# Reading an Exposed Strand: A Minibinder Against a DUF2218 Domain

One tryptophan gives this site its character. It sits on a short strand of the target, a DUF2218 domain-containing protein from Gammaproteobacteria, with a histidine and an alanine beside it, basic residues on a neighboring helix, and oily residues on another. The binder is a 64-residue minibinder.

Target sequence: MTADDKVKPFSLISAMTSEQKESNEFELADAETGLGENVREAIINTPKASMYLQKMCRHFTHRVPAHWNAQRGKVFFDMGWCFMTATEQELKVRCEAHSEAELEEILETLKRHFDRFALKDQLVLSWL

Starting binder sequence: MRRRYRFRYPNGILEVEIDGDWVWMIFTANNPDEESAGARAPLREFPAAMERMEREYVREYAEQ

Here is the predicted structure of the unmutated complex.
């Protein structure tokens, strides 16, 4: 068995070159493409949207690959992915997974971390 | 045993943490419009992973 090779975060970083990042544009995964494959979104209204986006993406690099800038971020979970965008007033989070059970796991993980990070601002992530 | 290293580059900071047979690497760009990235990998892959991180995100001088 090659279980020790199933986690290759650095190879995923290499695959996340400009070419990979372009093909995974945040807006490419529209709801219709993901409708038959478990998709969920959340919207948080806050003037700190970019700060939370970066804090979330940076945090998850301890477990899975992620890349981001001040306006967009992507986190690559083993069984799905999370896209985030930030405007001056809005953080949008979109998750997609290979199954409903895996999606629910990603949603719970993201909510738990966001709510902890945003406790002082009294913000809560609520899935739509 | 966990060891942590921090490297300053003109365009950002690279953090590396080694814990057992695993390494975590994160590059945080100074300019918010530039991309930051991070991940973890098996320690045996660190030389190749470092080279790729530097090619894709790190700059060795203030301007390019």
């Amino acid at each position: 068995m090659t279980a020790d090779d199933k986690v290759k975060p650095f190879s995923l970083i290499s695959a996340m070159t400009s070419e990979q990042k372009e093909s995974n544009e945040f807006e490419l995964a529209d709801a219709e493409t993901g409708l038959g494959e478990n998709v969920r979104e959340a919207i948080i209204n806050t003037p700190k949207a970019s700060m939370y986006l970066q804090k979330m993406c940076r945090h998850f690099t301890h477990r899975v690959p992620a890349h981001w800038n001040a306006q967009r971020g992507k986190v690559f979970f083993d069984m799905g992915w999370c896209f985030m965008t930030a405007t001056e007033q809005e953080l949008k989070v979109r998750c997609e997974a290979h199954s409903e059970a895996e999606l629910e796991e990603i949603l719970e993980t993201l909510k738990r971390h966001f709510d902890r990070f945003a406790l002082k601002d009294q913000l809560v992530l609520s899935w739509l | 045993m966990r060891r942590r290293y921090r490297f300053r580059y003109p365009n950002g900071i690279l953090e590396v943490e080694i814990d057992g047979d695993w390494v975590w690497m994160i590059f945080t760009a100074n300019n918010p419009d530039e991309e930051s990235a991070g991940a973890r990998a098996p320690l045996r892959e660190f030389p190749a992973a470092m080279e790729r991180m530097e090619r894709e995100y790190v700059r060795e001088y203030a301007e390019q």

Every structure here is predicted, and each effect on binding is a computer's judgment of the modeled interface, not a measurement.

The tryptophan is target W68, next to A66 and H67. In the starting model, binder strand 4 runs along it: S36 and G38 make backbone hydrogen bonds to target W68 and A66, and P32 makes one to target A70. Binder strand 3 adds W24, against target T61 and H62, and I26, against target R58 and W68. The binder's helix covers target F10 and I13. Each variant below is compared with the baseline, meaning the best design so far.

## The helix face and the paired strands

The first variant combines E17Q, P42L and M53S. In the baseline, binder E17 and P42 have no steady target contact, while M53, on the helix, packs against target I13. The variant ranks far worse, and the model finds no placement it trusts. Losing an oily side chain opposite I13 may contribute, but three changes arrive together and none can be blamed alone. The baseline stays.

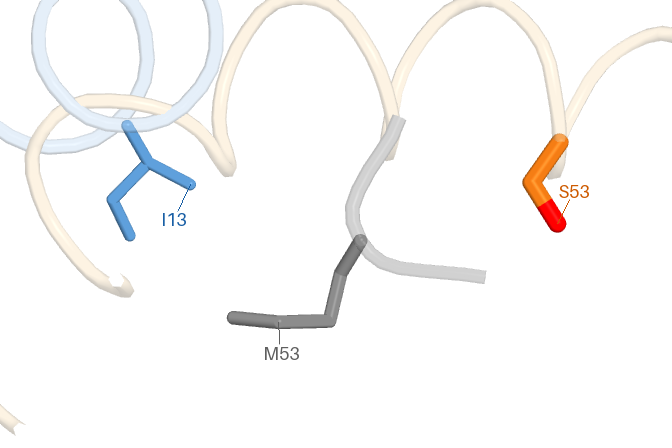
Close-up of M53S, with the old side chain in gray, the new one in orange and target I13 in blue. These views use one predicted model apiece and draw its polar contacts as dashes; the text follows the consensus of the predictions, so the two can differ.

The next variant carries V23K, S36V and G38V. V23 has no steady contact, S36 bonds through its backbone to target W68 and packs on it, and G38 bonds through its backbone to target A66. This too is expected to be a much weaker binder, again without a reliable placement. Bulkier side chains at 36 and 38 may crowd the strand pairing, though V23K also adds a charge and the effects cannot be separated. The baseline is unchanged.

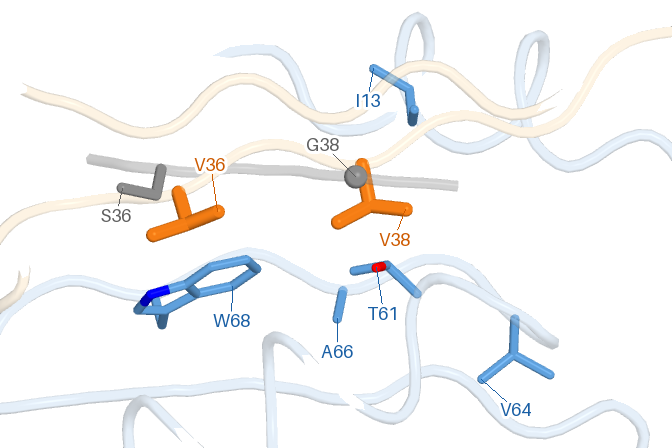
Close-up of S36V and G38V, with target I13, T61, V64, A66 and W68.

## The tail and the connecting loop

Now a single change, Y61E, in the tail after the binder's helix, where Y61 has no steady target contact. The variant ranks better and becomes the baseline. E61 doesn't touch the target either. The pose shifts, and binder Y9, P10 and N11 now pack on target V7, D5 and K6. Why a charge out here should help, the contacts don't say.

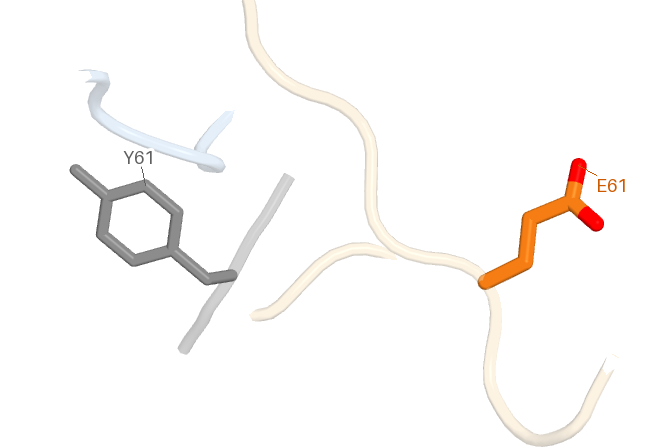
Close-up of Y61E, where no target residue is close enough to be drawn.

D33N moves to the loop between binder strands 3 and 4, where D33 hydrogen-bonds to target Q71. Predicted binding is about unchanged, so the baseline stands. N33 keeps the bond to Q71, while binder Y57 loses its packing on target K6. Asparagine is polar like aspartate but uncharged, which suggests that the charge matters little here.

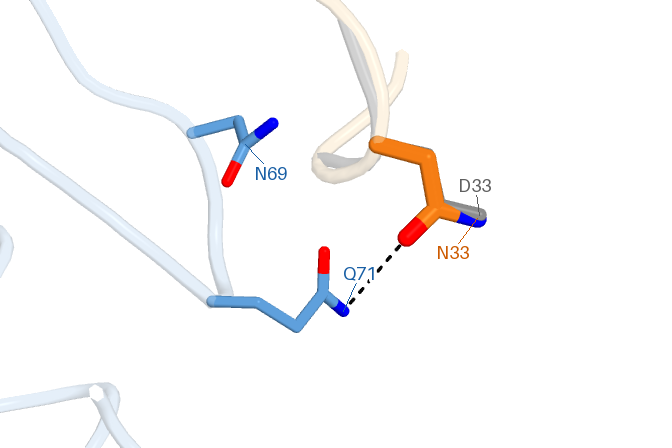
Close-up of D33N, with target N69 and Q71.

## The middle strand and its turn

I26E puts an acid on strand 3, where I26 packs on target R58 and W68. Target R58 is positively charged, so a guess could go either way. The variant ranks worse and is not kept. E26 does form a salt bridge with R58 and still packs on both residues, yet the trade doesn't pay. A likely reason is that a charge is less at home than an oily side chain against the tryptophan.

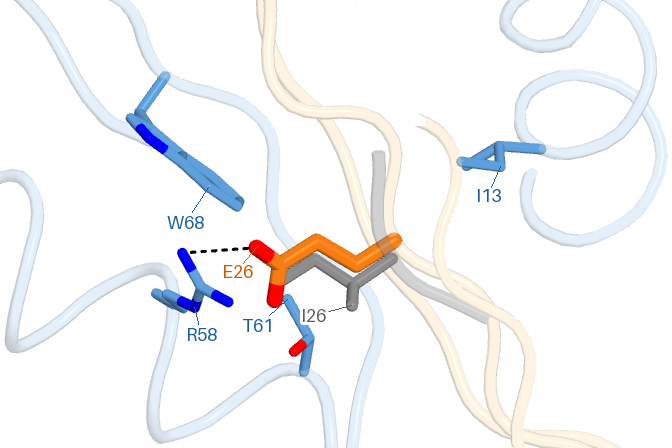
Close-up of I26E, with target I13, R58, T61 and W68.

P32E changes the loop residue whose backbone pairs with target A70. It is predicted to diminish binding, and the baseline remains. E32 keeps that backbone bond and even packs on A70, while the pose shifts and Y9, P10 and N11 lose their contacts with the target's first residues. Perhaps a charged side chain suits small, nonpolar A70 poorly; the local contacts alone don't show a loss.

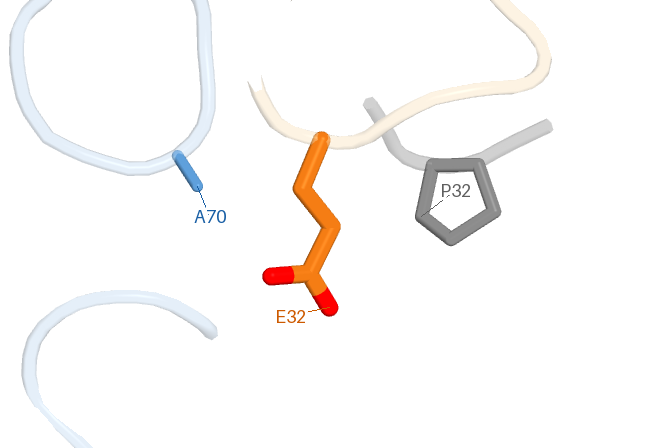
Close-up of P32E, with target A70.

V23E returns to the start of strand 3, where V23 makes only light contact with target M16. Predicted binding is sharply reduced, and the change is dropped. E23 has no steady contact, and although W24 and I26 pick up new packing on target R63, T61 and H62, that doesn't rescue the variant. A charge facing oily M16 is a plausible culprit.

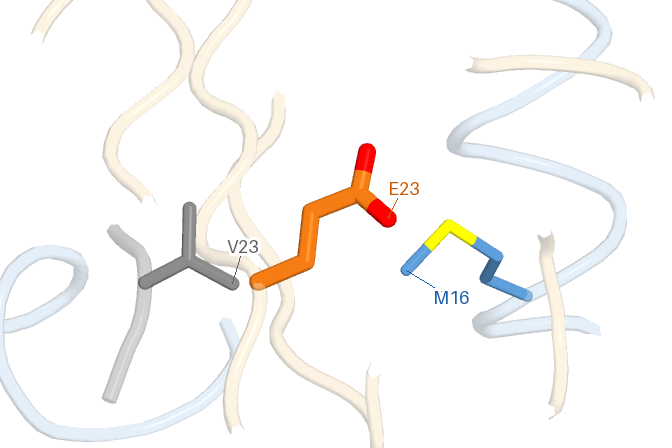
Close-up of V23E, with target M16.

## The loop acid and the outer strands

E35D shortens an acid by one carbon. In the baseline, E35 packs on target P9 and its side chain hydrogen-bonds to H67, N69 and the backbone of W68. The variant ranks about the same, so E35 stays. D35 keeps P9 and N69 but loses the bonds to H67 and W68. The shorter reach probably explains those losses, which evidently cost little in the prediction.

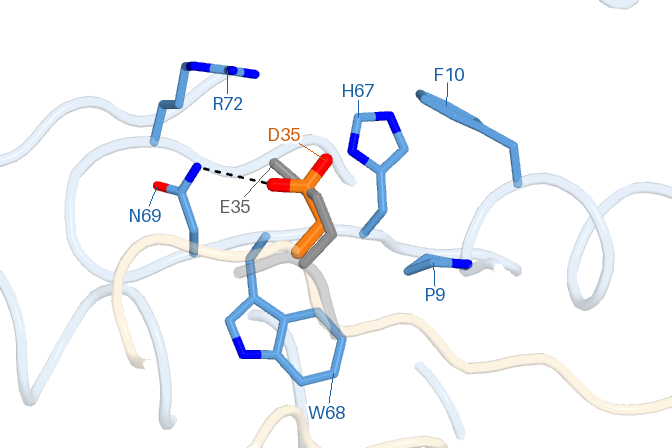
Close-up of E35D, with target P9, F10, H67, W68, N69 and R72.

Another variant joins F27N, E56L and V58N. Binder F27 packs on target V7 and P9, E56 hydrogen-bonds to target S11, and V58 touches nothing steadily. It is expected to be a far weaker binder, and the baseline holds. N27 keeps only P9, L56 loses S11, N58 still makes no contact, and D33 loses its bond to Q71. Swapping an aromatic ring for a small polar group at 27 fits the lost packing, but the three changes can't be told apart.

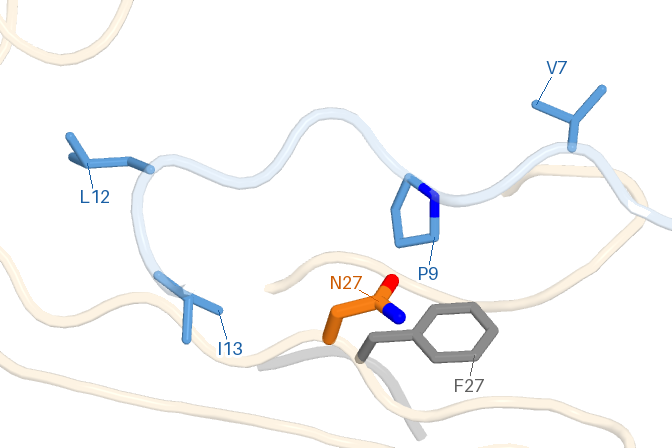
Close-up of F27N, with target V7, P9, L12 and I13.

L14P places a proline in binder strand 2, where L14 just grazes target L12. The variant ranks far worse and is set aside. P14 packs on target P9, and nearby residues find new partners too, so a shortage of contacts is not the obvious problem. Proline is rigid and generally fits poorly inside a strand, which may be the real cost.

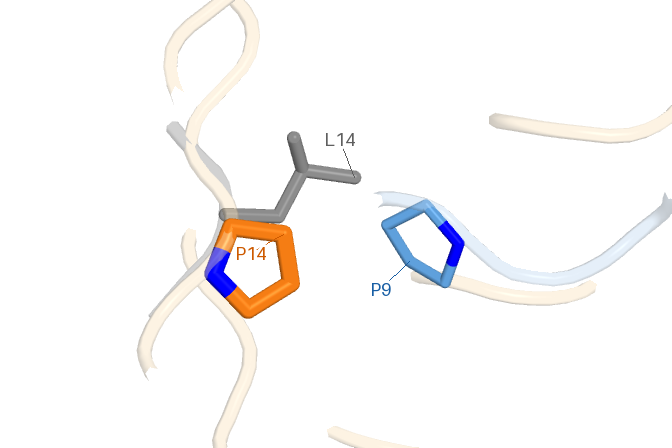
Close-up of L14P, with target P9.

## The end of the helix

V58I adds one carbon to a residue just past the helix, again with no steady target contact. This change is predicted to boost binding, and it joins the baseline. I58 still touches nothing on the target. The pose shifts: binder R52 now packs on target I13 and Y57 on M16, while Y9, P10 and N11 let go of V7, D5 and K6. Those lost contacts also accompany several weaker variants, so they are a poor guide by themselves. The benefit is indirect, and its cause is unclear.

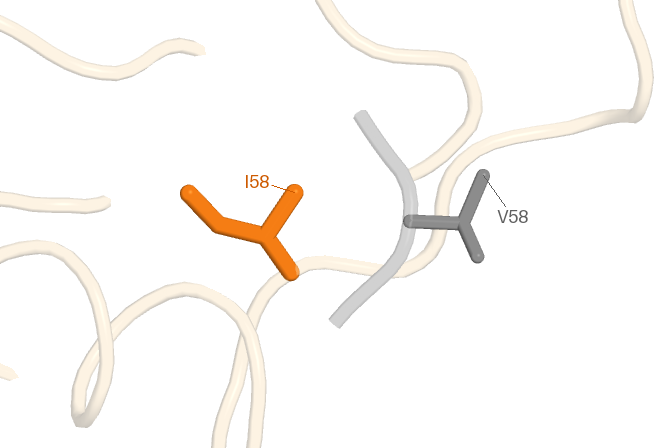
Close-up of V58I, where no target residue is close enough to be drawn.

M53K tests the helix methionine by itself. In the current baseline, M53 packs on target M16. Predicted binding falls steeply, and M53 stays. K53 has no steady target contact, and the binder adopts a different pose. The likely reason is that a charged lysine is a poor substitute for an oily side chain facing the target's oily helix.

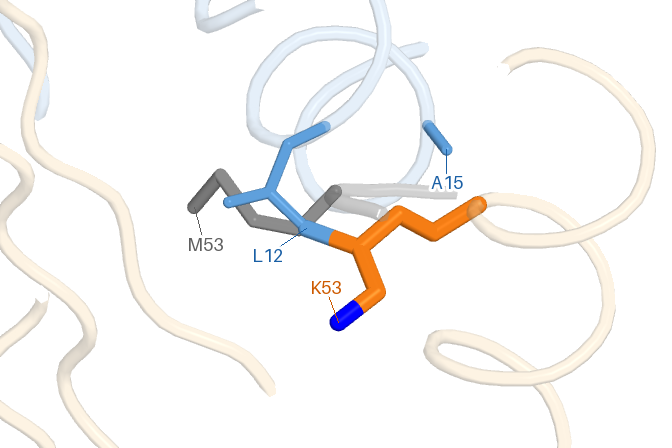
Close-up of M53K, with target L12 and A15.

The following variant brings I26L, A41V and Y57F together. I26 packs on target R58 and W68, A41 has no steady contact, and Y57 both packs on target M16 and hydrogen-bonds to its backbone. The variant ranks better, and all three changes are carried forward. L26 keeps both partners, V41 still touches nothing, and F57 gives up M16 to pack on target H67. Phenylalanine lacks tyrosine's hydroxyl, so that hydrogen bond has to go; its ring may suit H67, but the gain belongs to the set.

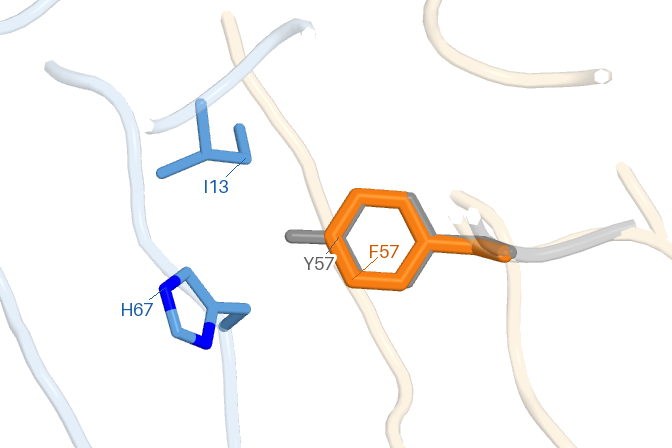
Close-up of Y57F, with target I13 and H67.

## The edge strand and the loop again

R40I changes a strand 4 arginine that packs on target H62. It is expected to be a much weaker binder, and R40 is retained. The model no longer finds a placement it trusts. Since the surrounding target surface is itself basic, charge doesn't offer an easy explanation, and the contacts leave the size of the drop unexplained.

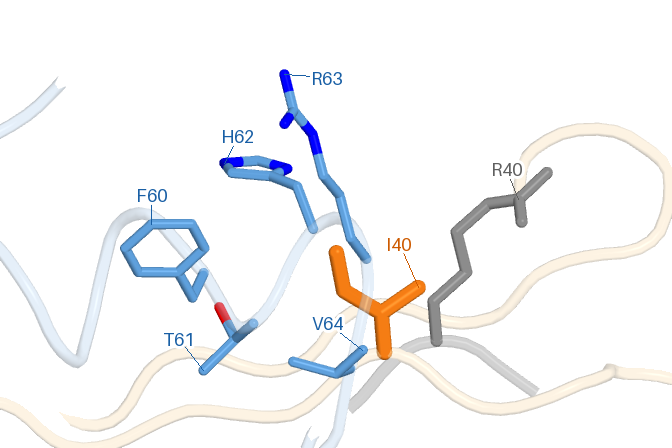
Close-up of R40I, with target F60, T61, H62, R63 and V64.

E15M, A39P and E51D come as a trio. E15 lightly touches target R58, A39 packs on target P65, and E51 has no steady contact. The variant ranks far worse, with no dependable placement, and none of the three is kept. Losing a negative charge near R58 and putting a proline in strand 4 could both hurt, but nothing here separates them.

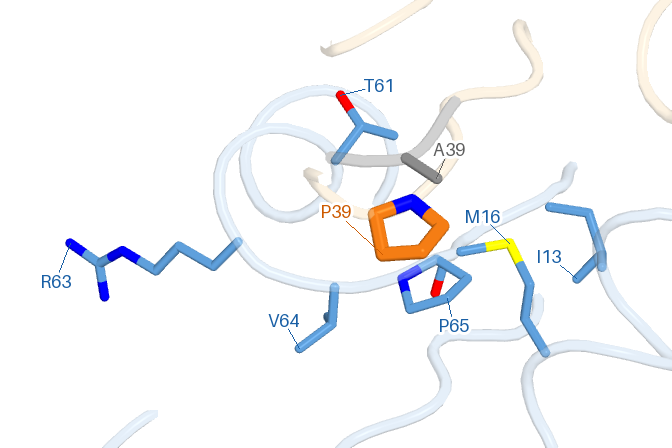
Close-up of A39P, with target I13, M16, T61, R63, V64 and P65.

D33E revisits the loop. D33 bonds to target N69 through its backbone and to Q71 through its side chain. Predicted binding is about the same, and D33 stays. E33 keeps both bonds despite a shift in pose, so the longer acid seems to be tolerated.

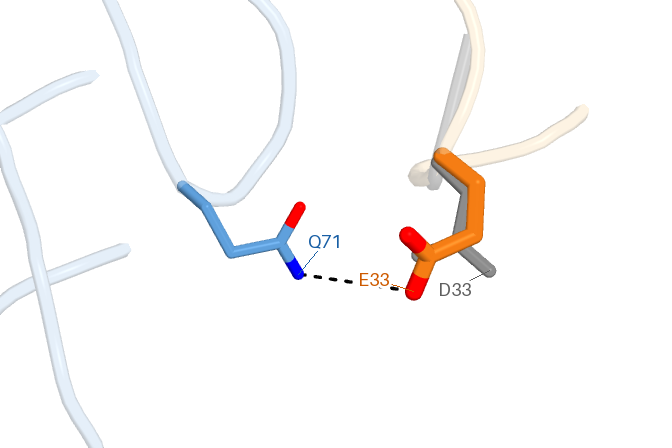
Close-up of D33E, with target Q71.

The best design therefore carries I26L, A41V, Y57F, V58I and Y61E, and ranks far better than the start.

Final binder sequence: MRRRYRFRYPNGILEVEIDGDWVWMLFTANNPDEESAGARVPLREFPAAMERMEREFIREEAEQ

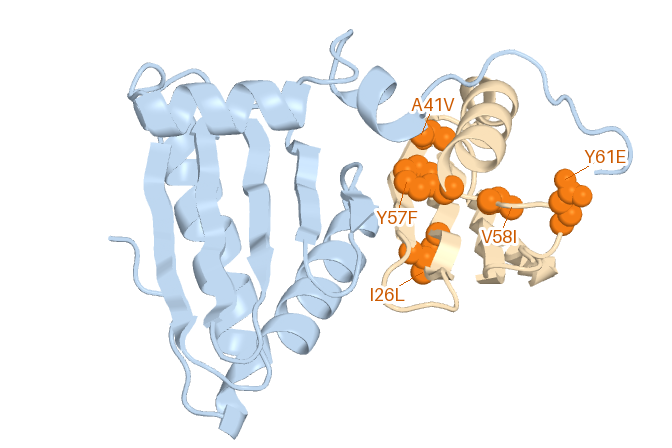
The whole final complex, with the target in pale blue, the binder in pale orange, and the side chains that differ from the start as orange spheres.

## What this target wants from a binder

The predictions favor a strand laid along target A66 to W68, with backbone bonds from binder positions 36 and 38 and another from 32 to A70. Small residues at 36 and 38 are the safer choice, though the valines there were tried only alongside V23K. Position 32 favors proline over glutamate.

At 26, an oily, branched side chain suits target R58 and W68; isoleucine and leucine both appear in strong designs, while glutamate ranks worse even with its salt bridge. W24, never varied, holds target T61 and H62 throughout the final interface. Keep 23 oily and avoid glutamate there, keep methionine rather than lysine at 53, and keep arginine rather than isoleucine at 40. Proline at 14 is best avoided.

The loop is more forgiving: 33 accepts aspartate, asparagine or glutamate, and 35 accepts either acid. At 57, phenylalanine against target H67 belongs to a successful set, without proof that it drives the gain. Finally, 58 and 61 improve the prediction without touching the target, a reminder that a residue outside the interface can still matter to it.